# Fitting an antibody to a DUF2442 domain

A tryptophan on a β-strand marks the binding site of this bacterial DUF2442 domain-containing protein, where strands and helices meet an antibody Fv.

Target: MIISPKKVWFDEDSMWVGLNDARVIGVPLAWFPRLLNATVAERERFELSAFGIHWEHLDEDISVEGLLAGQGDLTRTPIKVA

Starting Fv: VH: QVQLVQSGAEVKKPGSSVKVSCKASGGSSNFFPLSWVRQAPGQGLEWMGWIFAVLDLLNYAQKFQGRVIITADESSNTAYMELNSLKSEDTAVYYCAKEDLPPGFYFIFQGLLYLDIWGQGTMVTVSS VL: DIVLTQTPLSLPVSLGDQASISCRSSQSLVDDDGNISLHWYLQKPGQSPKLLIYKASNAASGVPDRFSGSGSGTDFTLKISRVEAEDLGVYFCSQFVPSPPQTFGAGTKLELK

This is the structural model for those sequences.
């Protein structure tokens, strides 16, 4: 089963990605300067695919595989293997 | 910081139903993994179920299966718990509670792990 | 369901005493990643429960350092090094694993002698 993004939403500091296996990934916007510096309207103009999230007008692609791999030791939530 | 504000106390007759609301405000409250927990007078805590409306997920404790309906309205950040066929033993304080998901950090969540934000509680009294 | 057994159910103390509360689980609360799904709550009279310790040993925000949690597997302990009046109330342990319901211990009432 391919693990795909189901819903994407934002707050001031984070992007949130709900997955089709019921997991939720919280990701700092600071990891993605093009998203961090975009307007709210620009961030919300994305397309979901089986493998990730694409912003045509920002030339940004984020893969679910990349998000699940993470950035090592985070302070609040360990990375979990499904 | 997220706050959970619940609807007011209710007095009900046996056989009737009650619907308690729980509104989230403040902080990062843009999704609802949220649990309902009750406490009979002088008794311990009893988990009833949880909802994660953004992912269409819903679980009920077996004891309440068939009597409890948990719903959410994401546009108003409000969850509801309805308990049907009330009995005197359903007299309790009903709490909504959720995990706070702090922005600005990397997380992977598979559901609620602990409940750090609690509503003020709603007293439901079932008496004839 | 996972059963959590707390002992004692009532713990009379004098202010300044050390207090120790046990929680035993009917099965291991350690997942494949080594995470421990055992948490402690304090409920003061007339108040909602408040998170005190999460994942067995981590203090929640604003919790004084006199509170400590320990344990792994099935045996867990909450300790208060010097009981203060604001610590009086009912202490609950809880667990949540995916699929089975969250469950709570019956509570331990910390009260003055």
């Amino acid at each position: 089963m391919i693990i795909s993004p189901k819903k994407v939403w934002f707050d001031e500091d984070s992007m949130w990605v709900g997955l089709n296996d019921a997991r939720v990934i919280g990701v700092p916007l600071a990891w993605f300067p093009r998203l961090l510096n975009a307007t709210v309207a620009e961030r919300e103009r994305f397309e979901l695919s089986a493998f990730g999230i694409h912003w045509e007008h920002l030339d940004e692609d984020i893969s679910v595989e990349g998000l699940l791999a993470g950035q090592g030791d985070l302070t609040r939530t360990p990375i979990k293997v499904a | 910081q997220v706050q959970l504000v619940q609807s007011g106390a209710e007095v009900k007759k046996p056989g009737s139903s009650v619907k308690v609301s729980c509104k989230a405000s403040g902080g990062s409250s843009n999704f609802f993994p949220l649990s309902w927990v009750r406490q009979a007078p002088g008794q311990g805590l009893e988990w009833m179920g949880w909802i994660f409306a953004v992912l269409d997920l819903l679980n009920y404790a077996q004891k309440f299966q068939g009597r409890v309906i948990i719903t959410a309205d994401e546009s108003s950040n409000t969850a509801y718990m309805e308990l049907n066929s009330l009995k005197s033993e359903d007299t309790a304080v009903y709490y909504c509670a959720k995990e706070d998901l702090p922005p600005g950090f990397y997380f992977i969540f598979q559901g609620l792990l602990y409940l750090d934000i609690w509503g003020q509680g709603t007293m439901v009294t079932v008496s004839s | 369901d996972i059963v959590l057994t707390q002992t004692p159910l009532s713990l009379p103390v004098s202010l300044g005493d050390q207090a120790s509360i046990s929680c035993r689980s009917s099965q291991s609360l350690v997942d494949d990643d080594g995470n421990i799904s055992l948490h402690w709550y304090l409920q003061k009279p007339g108040q909602s429960p408040k998170l005190l310790i999460y994942k067995a040993s981590n203090a929640a925000s604003g919790v004084p350092d006199r509170f400590s949690g320990s344990g792994s597997g099935t045996d867990f302990t909450l300790k208060i090094s010097r009981v203060e009046a604001e610590d009086l109330g009912v202490y609950f342990c809880s667990q949540f694993v995916p699929s089975p319901p969250q469950t709570f211990g019956a509570g331990t009432k910390l009260e003055l002698k």

All structures and binding effects here are computed, not measured, and may be mistaken. Numbering is sequential along each chain. HC and LC mark the antibody's heavy and light chains, and residues without either label belong to the target. Each design modifies the baseline, the best design so far.

## The strand face and its rim

Design 1 combines HC Val54Glu/Leu101Phe/Tyr114Glu with LC Lys55Asp. Initially, HC Val54 rests against Lys7 and Trp9, HC Tyr114 hydrogen-bonds to Arg76, and HC Leu101 and LC Lys55 graze Trp16 and Pro78, respectively. The result is likely on par with the baseline and is not kept. HC Phe101 meets Trp16 and HC Glu114 forms a salt bridge with Lys80, perhaps offsetting the lost Lys7 and Arg76 contacts.

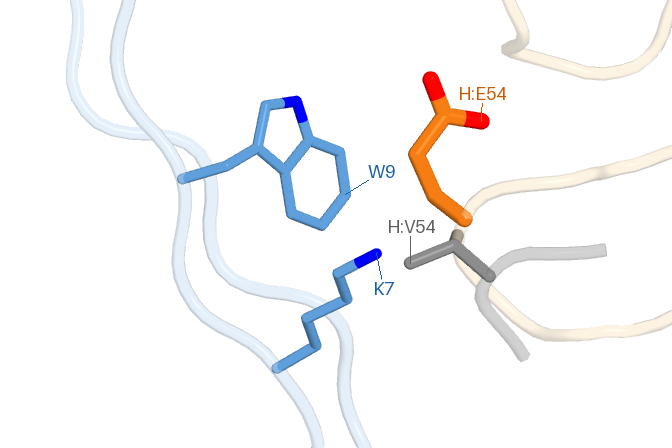
HC Val54Glu beside Lys7 and Trp9, with the old side chain gray, the new one orange and target residues blue. Only one of the repeated predictions is pictured each time, with dashes for its possible hydrogen bonds; the discussion ignores those that don't recur across predictions.

Design 2 makes HC Asp56Leu/Gly104Ser. The aspartate brushes Lys6, while the glycine's backbone hydrogen-bonds to Ser14. Upon these swaps, the complex is predicted to form far less readily. No reliable pose emerges; the loop may need glycine's flexibility, though either swap could be responsible.

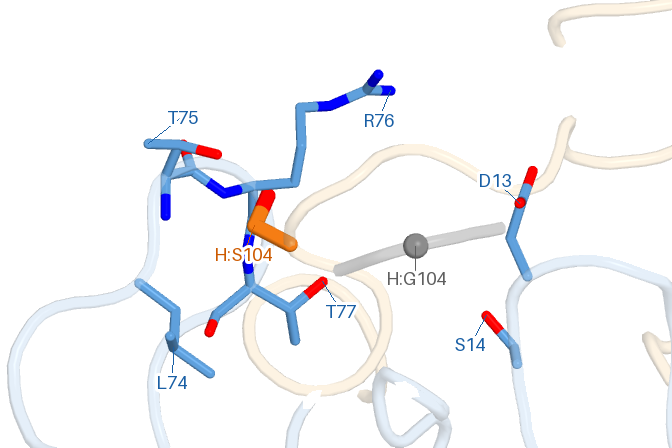
HC Gly104Ser, overlaid on the earlier pose, near Ser14 and Arg76.

Design 3 introduces HC Phe105Pro/Phe107Ile in CDR-H3. HC Phe105 skims Pro28 and nearby residues, while HC Phe107 leans on Arg76 and shares a backbone hydrogen bond with Gly26. Bearing these swaps, the Fv is predicted to bind more strongly and becomes the baseline. In a shifted pose, HC Pro105 meets Pro28, and HC Ile107 reaches Trp16 while keeping the Gly26 bond. Better nonpolar fit may outweigh the loss of HC Gly104's bond to Ser14.

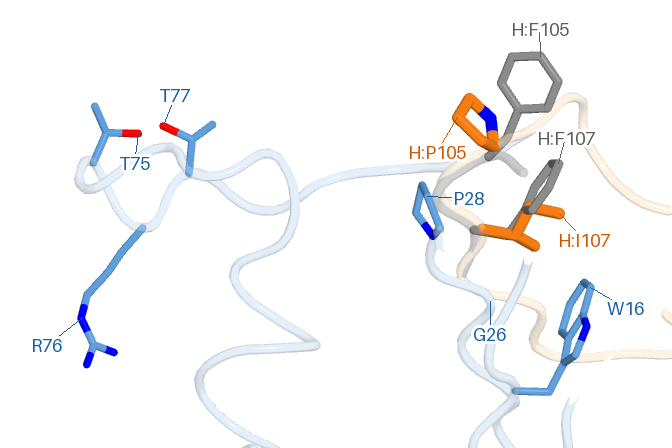
HC Phe105Pro/Phe107Ile with Trp16, Gly26, Pro28 and Arg76.

## The strand edge and neighboring helices

Design 4 tries HC Leu55Pro/Tyr106Asp. The leucine covers Gly18 and Ala22 and hydrogen-bonds through its backbone to Lys6. The tyrosine lies against Val27, Trp31 and Gly70, bonding to the backbone of Leu67, Leu68 and Gly70. This is likely a far poorer binder, with no dependable pose. Proline restricts the backbone and aspartate puts charge in a nonpolar niche, so both are plausible causes.

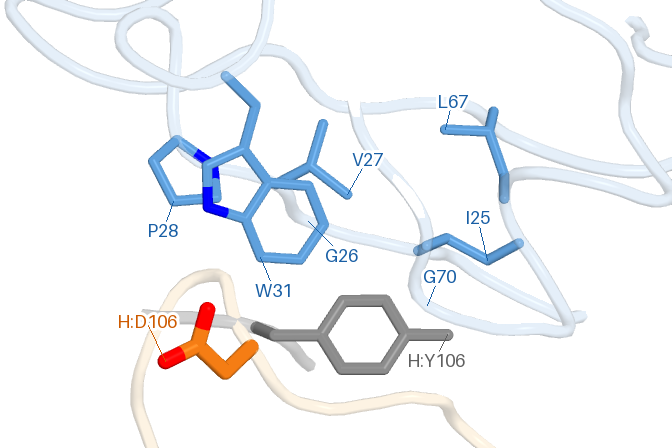
HC Tyr106Asp among Val27, Trp31, Leu67 and Gly70.

In design 5, HC Leu57Arg/Phe109Leu replaces a leucine touching Ala22 and a phenylalanine whose backbone pairs with that of Val24. The complex is expected to form much less readily. Its geometry is uncertain, leaving the added charge and the missing ring both suspect.

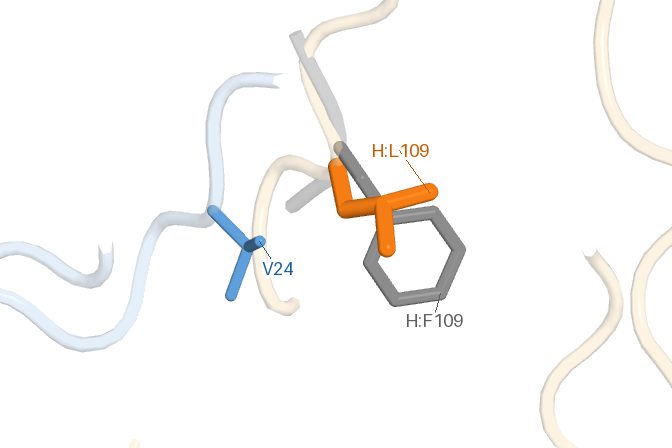
HC Phe109Leu beside Val24.

Design 6 carries HC Pro102Ile/Pro105Ile/Ile107Tyr/Phe109Tyr. The first proline has no stable contact, the second meets Pro28, the isoleucine holds Trp16 and Gly26, and the phenylalanine pairs with Val24. Modelled binding is far weaker. The Fv docks differently, with HC Ile105 on Ile25 and Gln71, HC Tyr107 on Arg23, and both backbone pairings gone. Removing two prolines may undo the loop's shape.

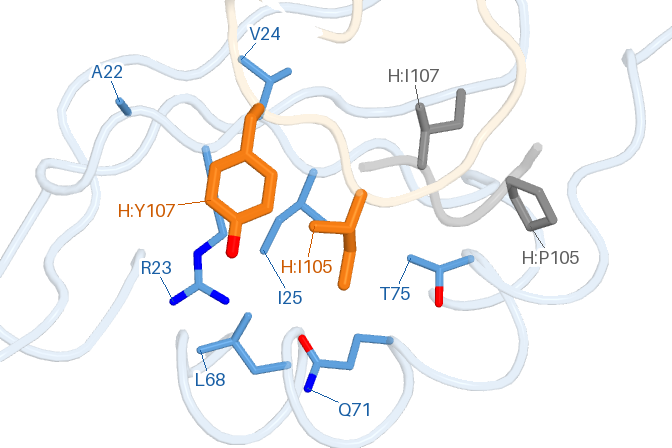
HC Pro105Ile/Ile107Tyr near Arg23, Ile25 and Gln71, with the old binder overlaid on the new pose.

Design 7, HC Phe31Ile/Tyr106Glu, replaces a CDR-H1 ring on Trp9 and the tyrosine beside the helices. It is likely a much poorer binder and cannot be placed with confidence. Together with design 4, it suggests that the tyrosine's niche disfavors acids, although neither isolates that swap.

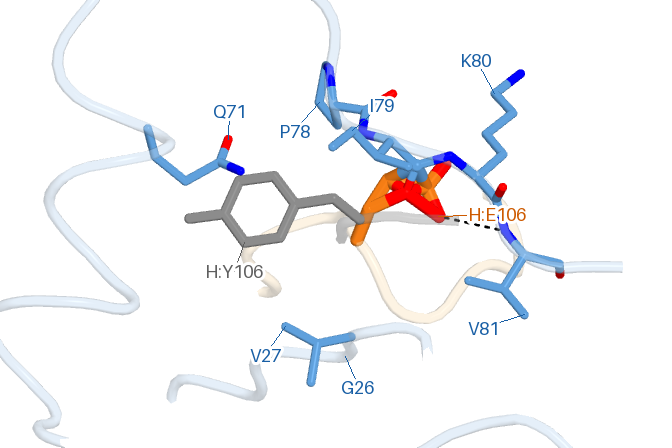
HC Tyr106Glu with Gly26, Val27 and Gln71.

Design 8 pairs HC Phe31Trp/Phe109Leu, at residues contacting Trp9 and Val24, respectively. The complex is predicted to form far less readily. Both contacts survive, but the pose shifts and HC Phe32 leaves Val24. Changed side-chain shapes may unsettle neighboring packing even when a backbone bond holds.

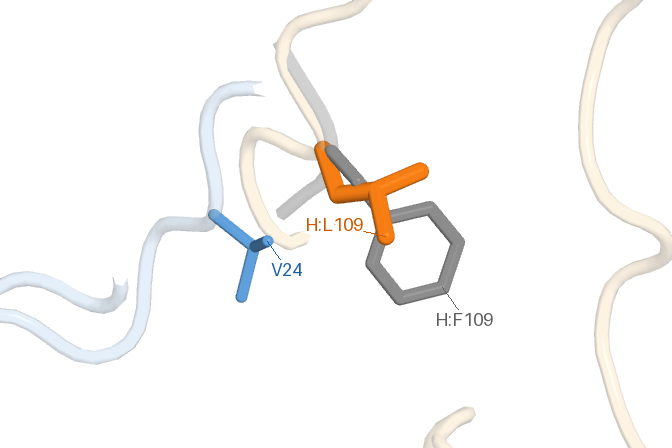
HC Phe109Leu next to Val24.

## The loops around the contact surface

Design 9 makes HC Pro33Leu/Gln110Ser/Gly111Pro/Asp116Ala. Of the original residues, only the glutamine has a lasting contact, with Arg23. With these swaps, the Fv is expected to bind more strongly, and all four enter the baseline. The pose shifts, HC Ser110 keeps Arg23, and HC Pro111 gains Ala22. Proline may both add packing and stiffen the loop, but its contribution is not isolated.

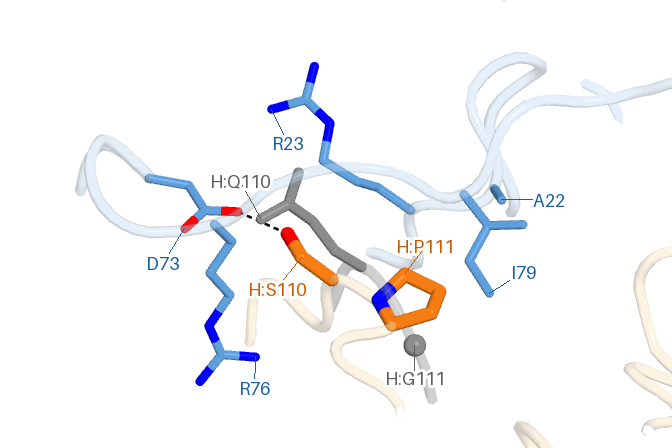
HC Gln110Ser/Gly111Pro near Ala22 and Arg23, with the old binder overlaid on the new pose.

Design 10 joins HC Leu33Ala/Pro102Gly/Ile108Arg to LC Asp33Ala. Only the isoleucine consistently touches the target, at helical Leu68. This is likely a far poorer binder, and no trustworthy pose results. Arginine may suit that nonpolar contact badly, and glycine may loosen CDR-H3.

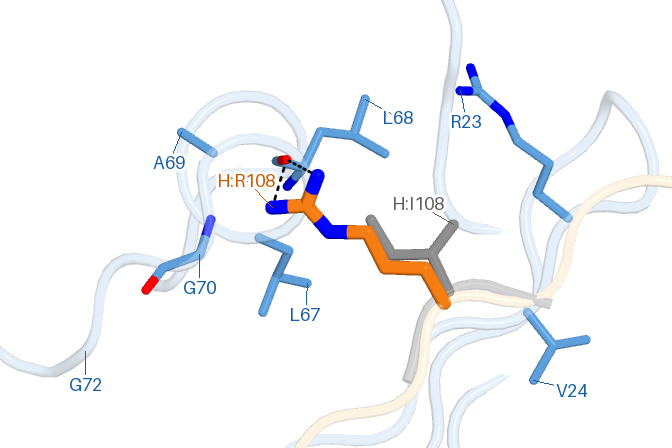
HC Ile108Arg near Arg23, Leu67 and Leu68.

In design 11, HC Ala53Pro/Leu112Arg changes two residues without persistent target contacts. The complex is predicted to form more readily, making this the baseline. Neither new residue engages the target steadily, but HC Asn30 gains a hydrogen bond to Trp9 and packing against Trp16, and HC Leu57 takes over from HC Phe52 on Ala22. The benefit is probably indirect, perhaps through loop shape.

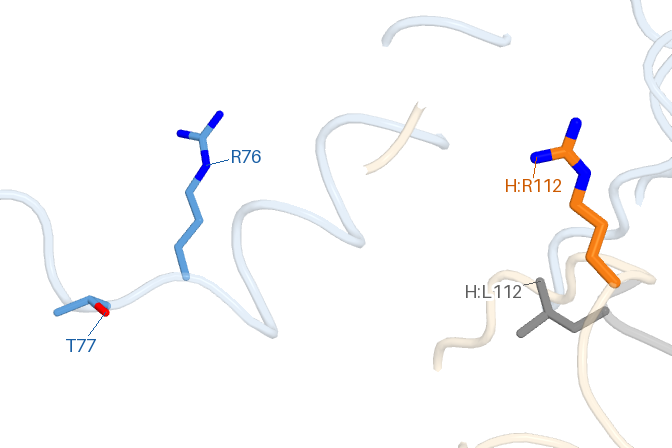
HC Leu112Arg with Arg76 and Thr77.

## Around Ala22, Val24 and the tryptophans

Design 12 combines HC Phe109Ile, at the Val24 backbone pairing, with LC Ser99Thr, which replaces a residue lacking stable contact. Computed binding is far weaker. The pairing persists, but HC Ile108 moves from Leu68 to Ile25, suggesting that a β-branched neighbor alters how the loop sits.

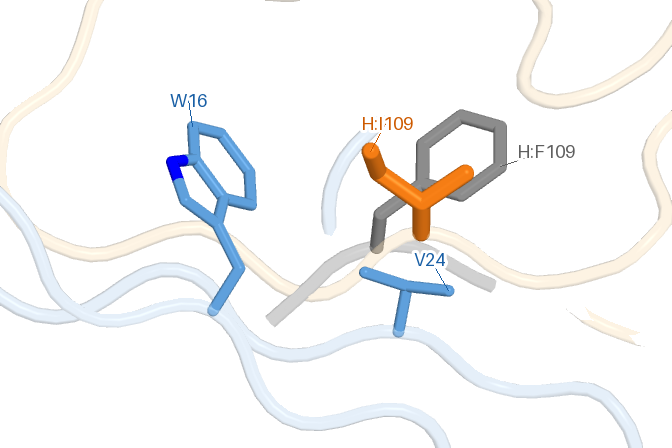
HC Phe109Ile with Trp16 and Val24.

Design 13, HC Leu57Asn/Pro111Gly, alters two residues resting on Ala22. It is likely a much poorer binder. Neither replacement holds the target, and HC Asn30 loses its Trp9 bond. The small alanine apparently needs nonpolar partners that can reach it.

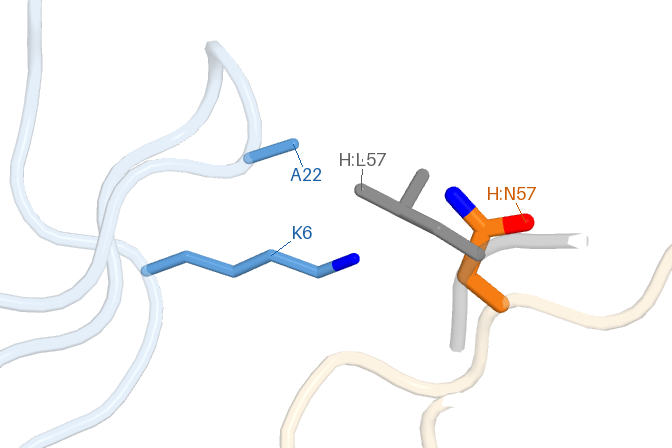
HC Leu57Asn near Lys6 and Ala22.

Design 14 makes HC Phe52Val/Phe109Ile. Both phenylalanines contact Val24, the first by packing and the second through its backbone. The complex is expected to form far less readily. In the shifted pose, HC Ile109 keeps its bond and adds packing on Val24, but HC Val52 only grazes Ala22 and HC Asn30 loses its Trp9 bond and Trp16 contact. The rings may help position the surrounding loops.

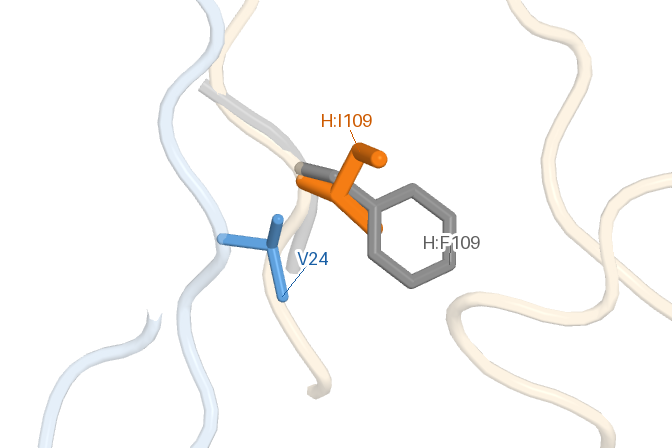
HC Phe109Ile beside Val24.

Design 15 carries HC Asn30Tyr/Val54Glu/Tyr106His/Ile107Trp. The asparagine contacts Trp9, Asp11 and Trp16; the valine, Lys7 and Trp9; the tyrosine, the helical niche; and the isoleucine, Trp16 and Gly26. The Fv is predicted to bind much less strongly. As the pose shifts, HC Tyr30 retains only Trp9 packing, HC Glu54 bonds through its backbone to Lys7, HC His106 merely brushes Gly26, and HC Trp107 loses Trp16. Several losses probably add up.

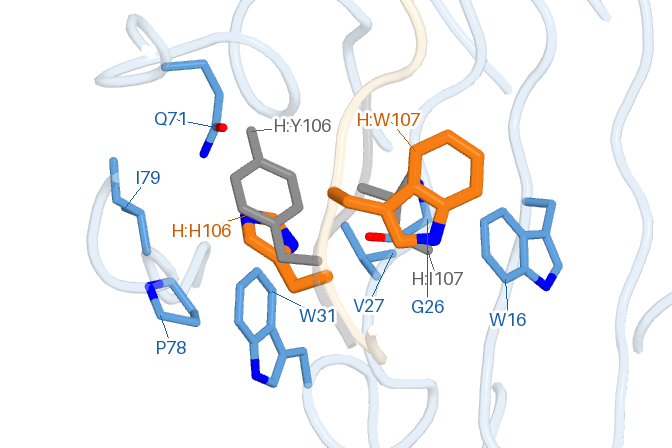
HC Tyr106His/Ile107Trp with Trp16, Gly26, Val27 and Trp31.

Design 16, HC Ile108Thr/Phe109Val, changes the partners of Leu68 and Val24. It is likely a far poorer binder, with no convincing pose. The smaller side chains may supply too little nonpolar surface to seat the loop.

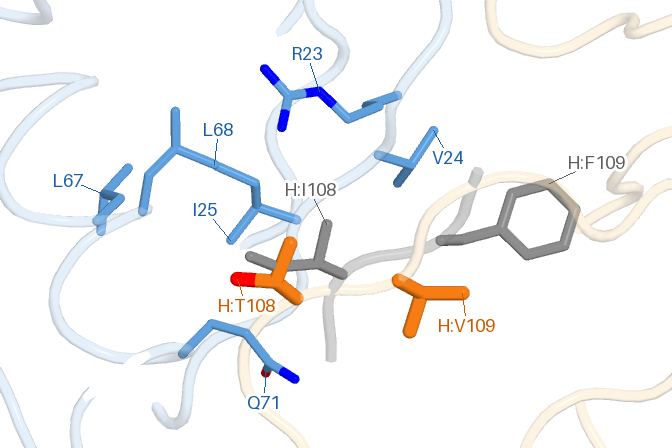
HC Ile108Thr/Phe109Val, overlaid on the earlier pose, near Val24 and Leu68.

Design 17 makes HC Phe52Val/Pro102Gly, replacing a ring on Val24 and a proline without lasting contact. The modelled complex forms far less readily. The pose shifts, HC Val52 has no stable partner, and the bonds from HC Asn30 to Trp9 and HC Leu55 to Lys6 disappear. As in design 14, valine may be too small, though the accompanying swap could contribute.

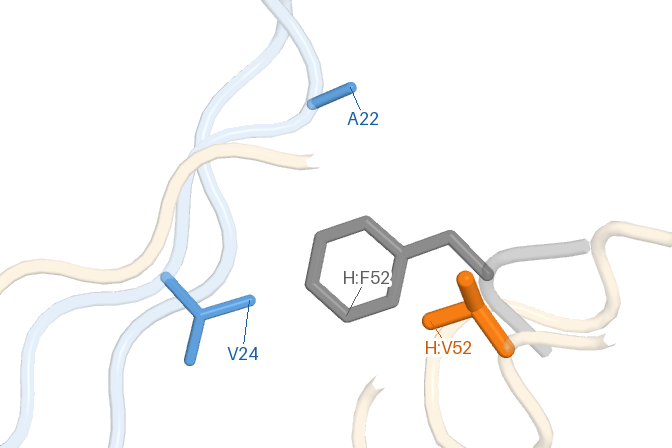
HC Phe52Val near Ala22 and Val24.

## The whole interface

Design 11 is the best overall, with predicted binding far better than the start and a confidently modelled interface. It accumulates HC Pro33Leu/Ala53Pro/Phe105Pro/Phe107Ile/Gln110Ser/Gly111Pro/Leu112Arg/Asp116Ala.

Final Fv: VH: QVQLVQSGAEVKKPGSSVKVSCKASGGSSNFFLLSWVRQAPGQGLEWMGWIFPVLDLLNYAQKFQGRVIITADESSNTAYMELNSLKSEDTAVYYCAKEDLPPGPYIIFSPRLYLAIWGQGTMVTVSS VL: DIVLTQTPLSLPVSLGDQASISCRSSQSLVDDDGNISLHWYLQKPGQSPKLLIYKASNAASGVPDRFSGSGSGTDFTLKISRVEAEDLGVYFCSQFVPSPPQTFGAGTKLELK

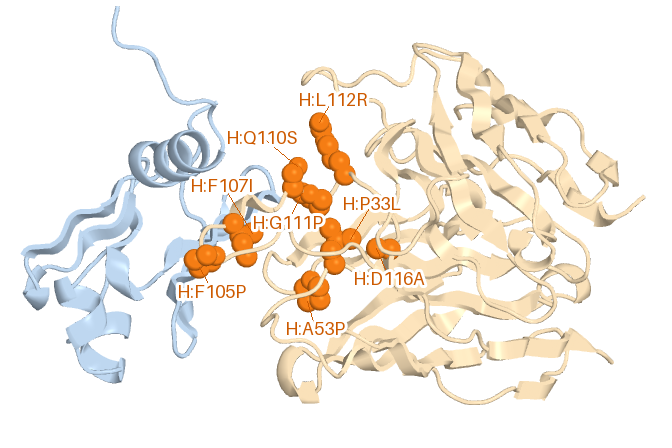
The final complex, with the target pale blue, the binder pale orange and side chains changed from the start as orange spheres.

The predictions favor a CDR-H3 whose backbone pairs with Gly26 and Val24 through HC Ile107 and HC Phe109. Around that pairing, they favor HC Tyr106 for both packing and hydrogen bonds beside the helices, and compact nonpolar side chains: HC Pro105 on Pro28, HC Ile107 on Trp16, HC Ile108 on Leu68 and HC Pro111 on Ala22. Across the strands, nonpolar HC Phe31, Phe52, Val54, Leu55 and Leu57 provide cover, while HC Asn30 adds hydrogen bonds.

They disfavor charge at HC 57, 106 or 108, smaller side chains for HC Phe52 or Phe109, and glycine in place of CDR-H3 prolines. Because every design combines swaps, each single-position preference remains an inference.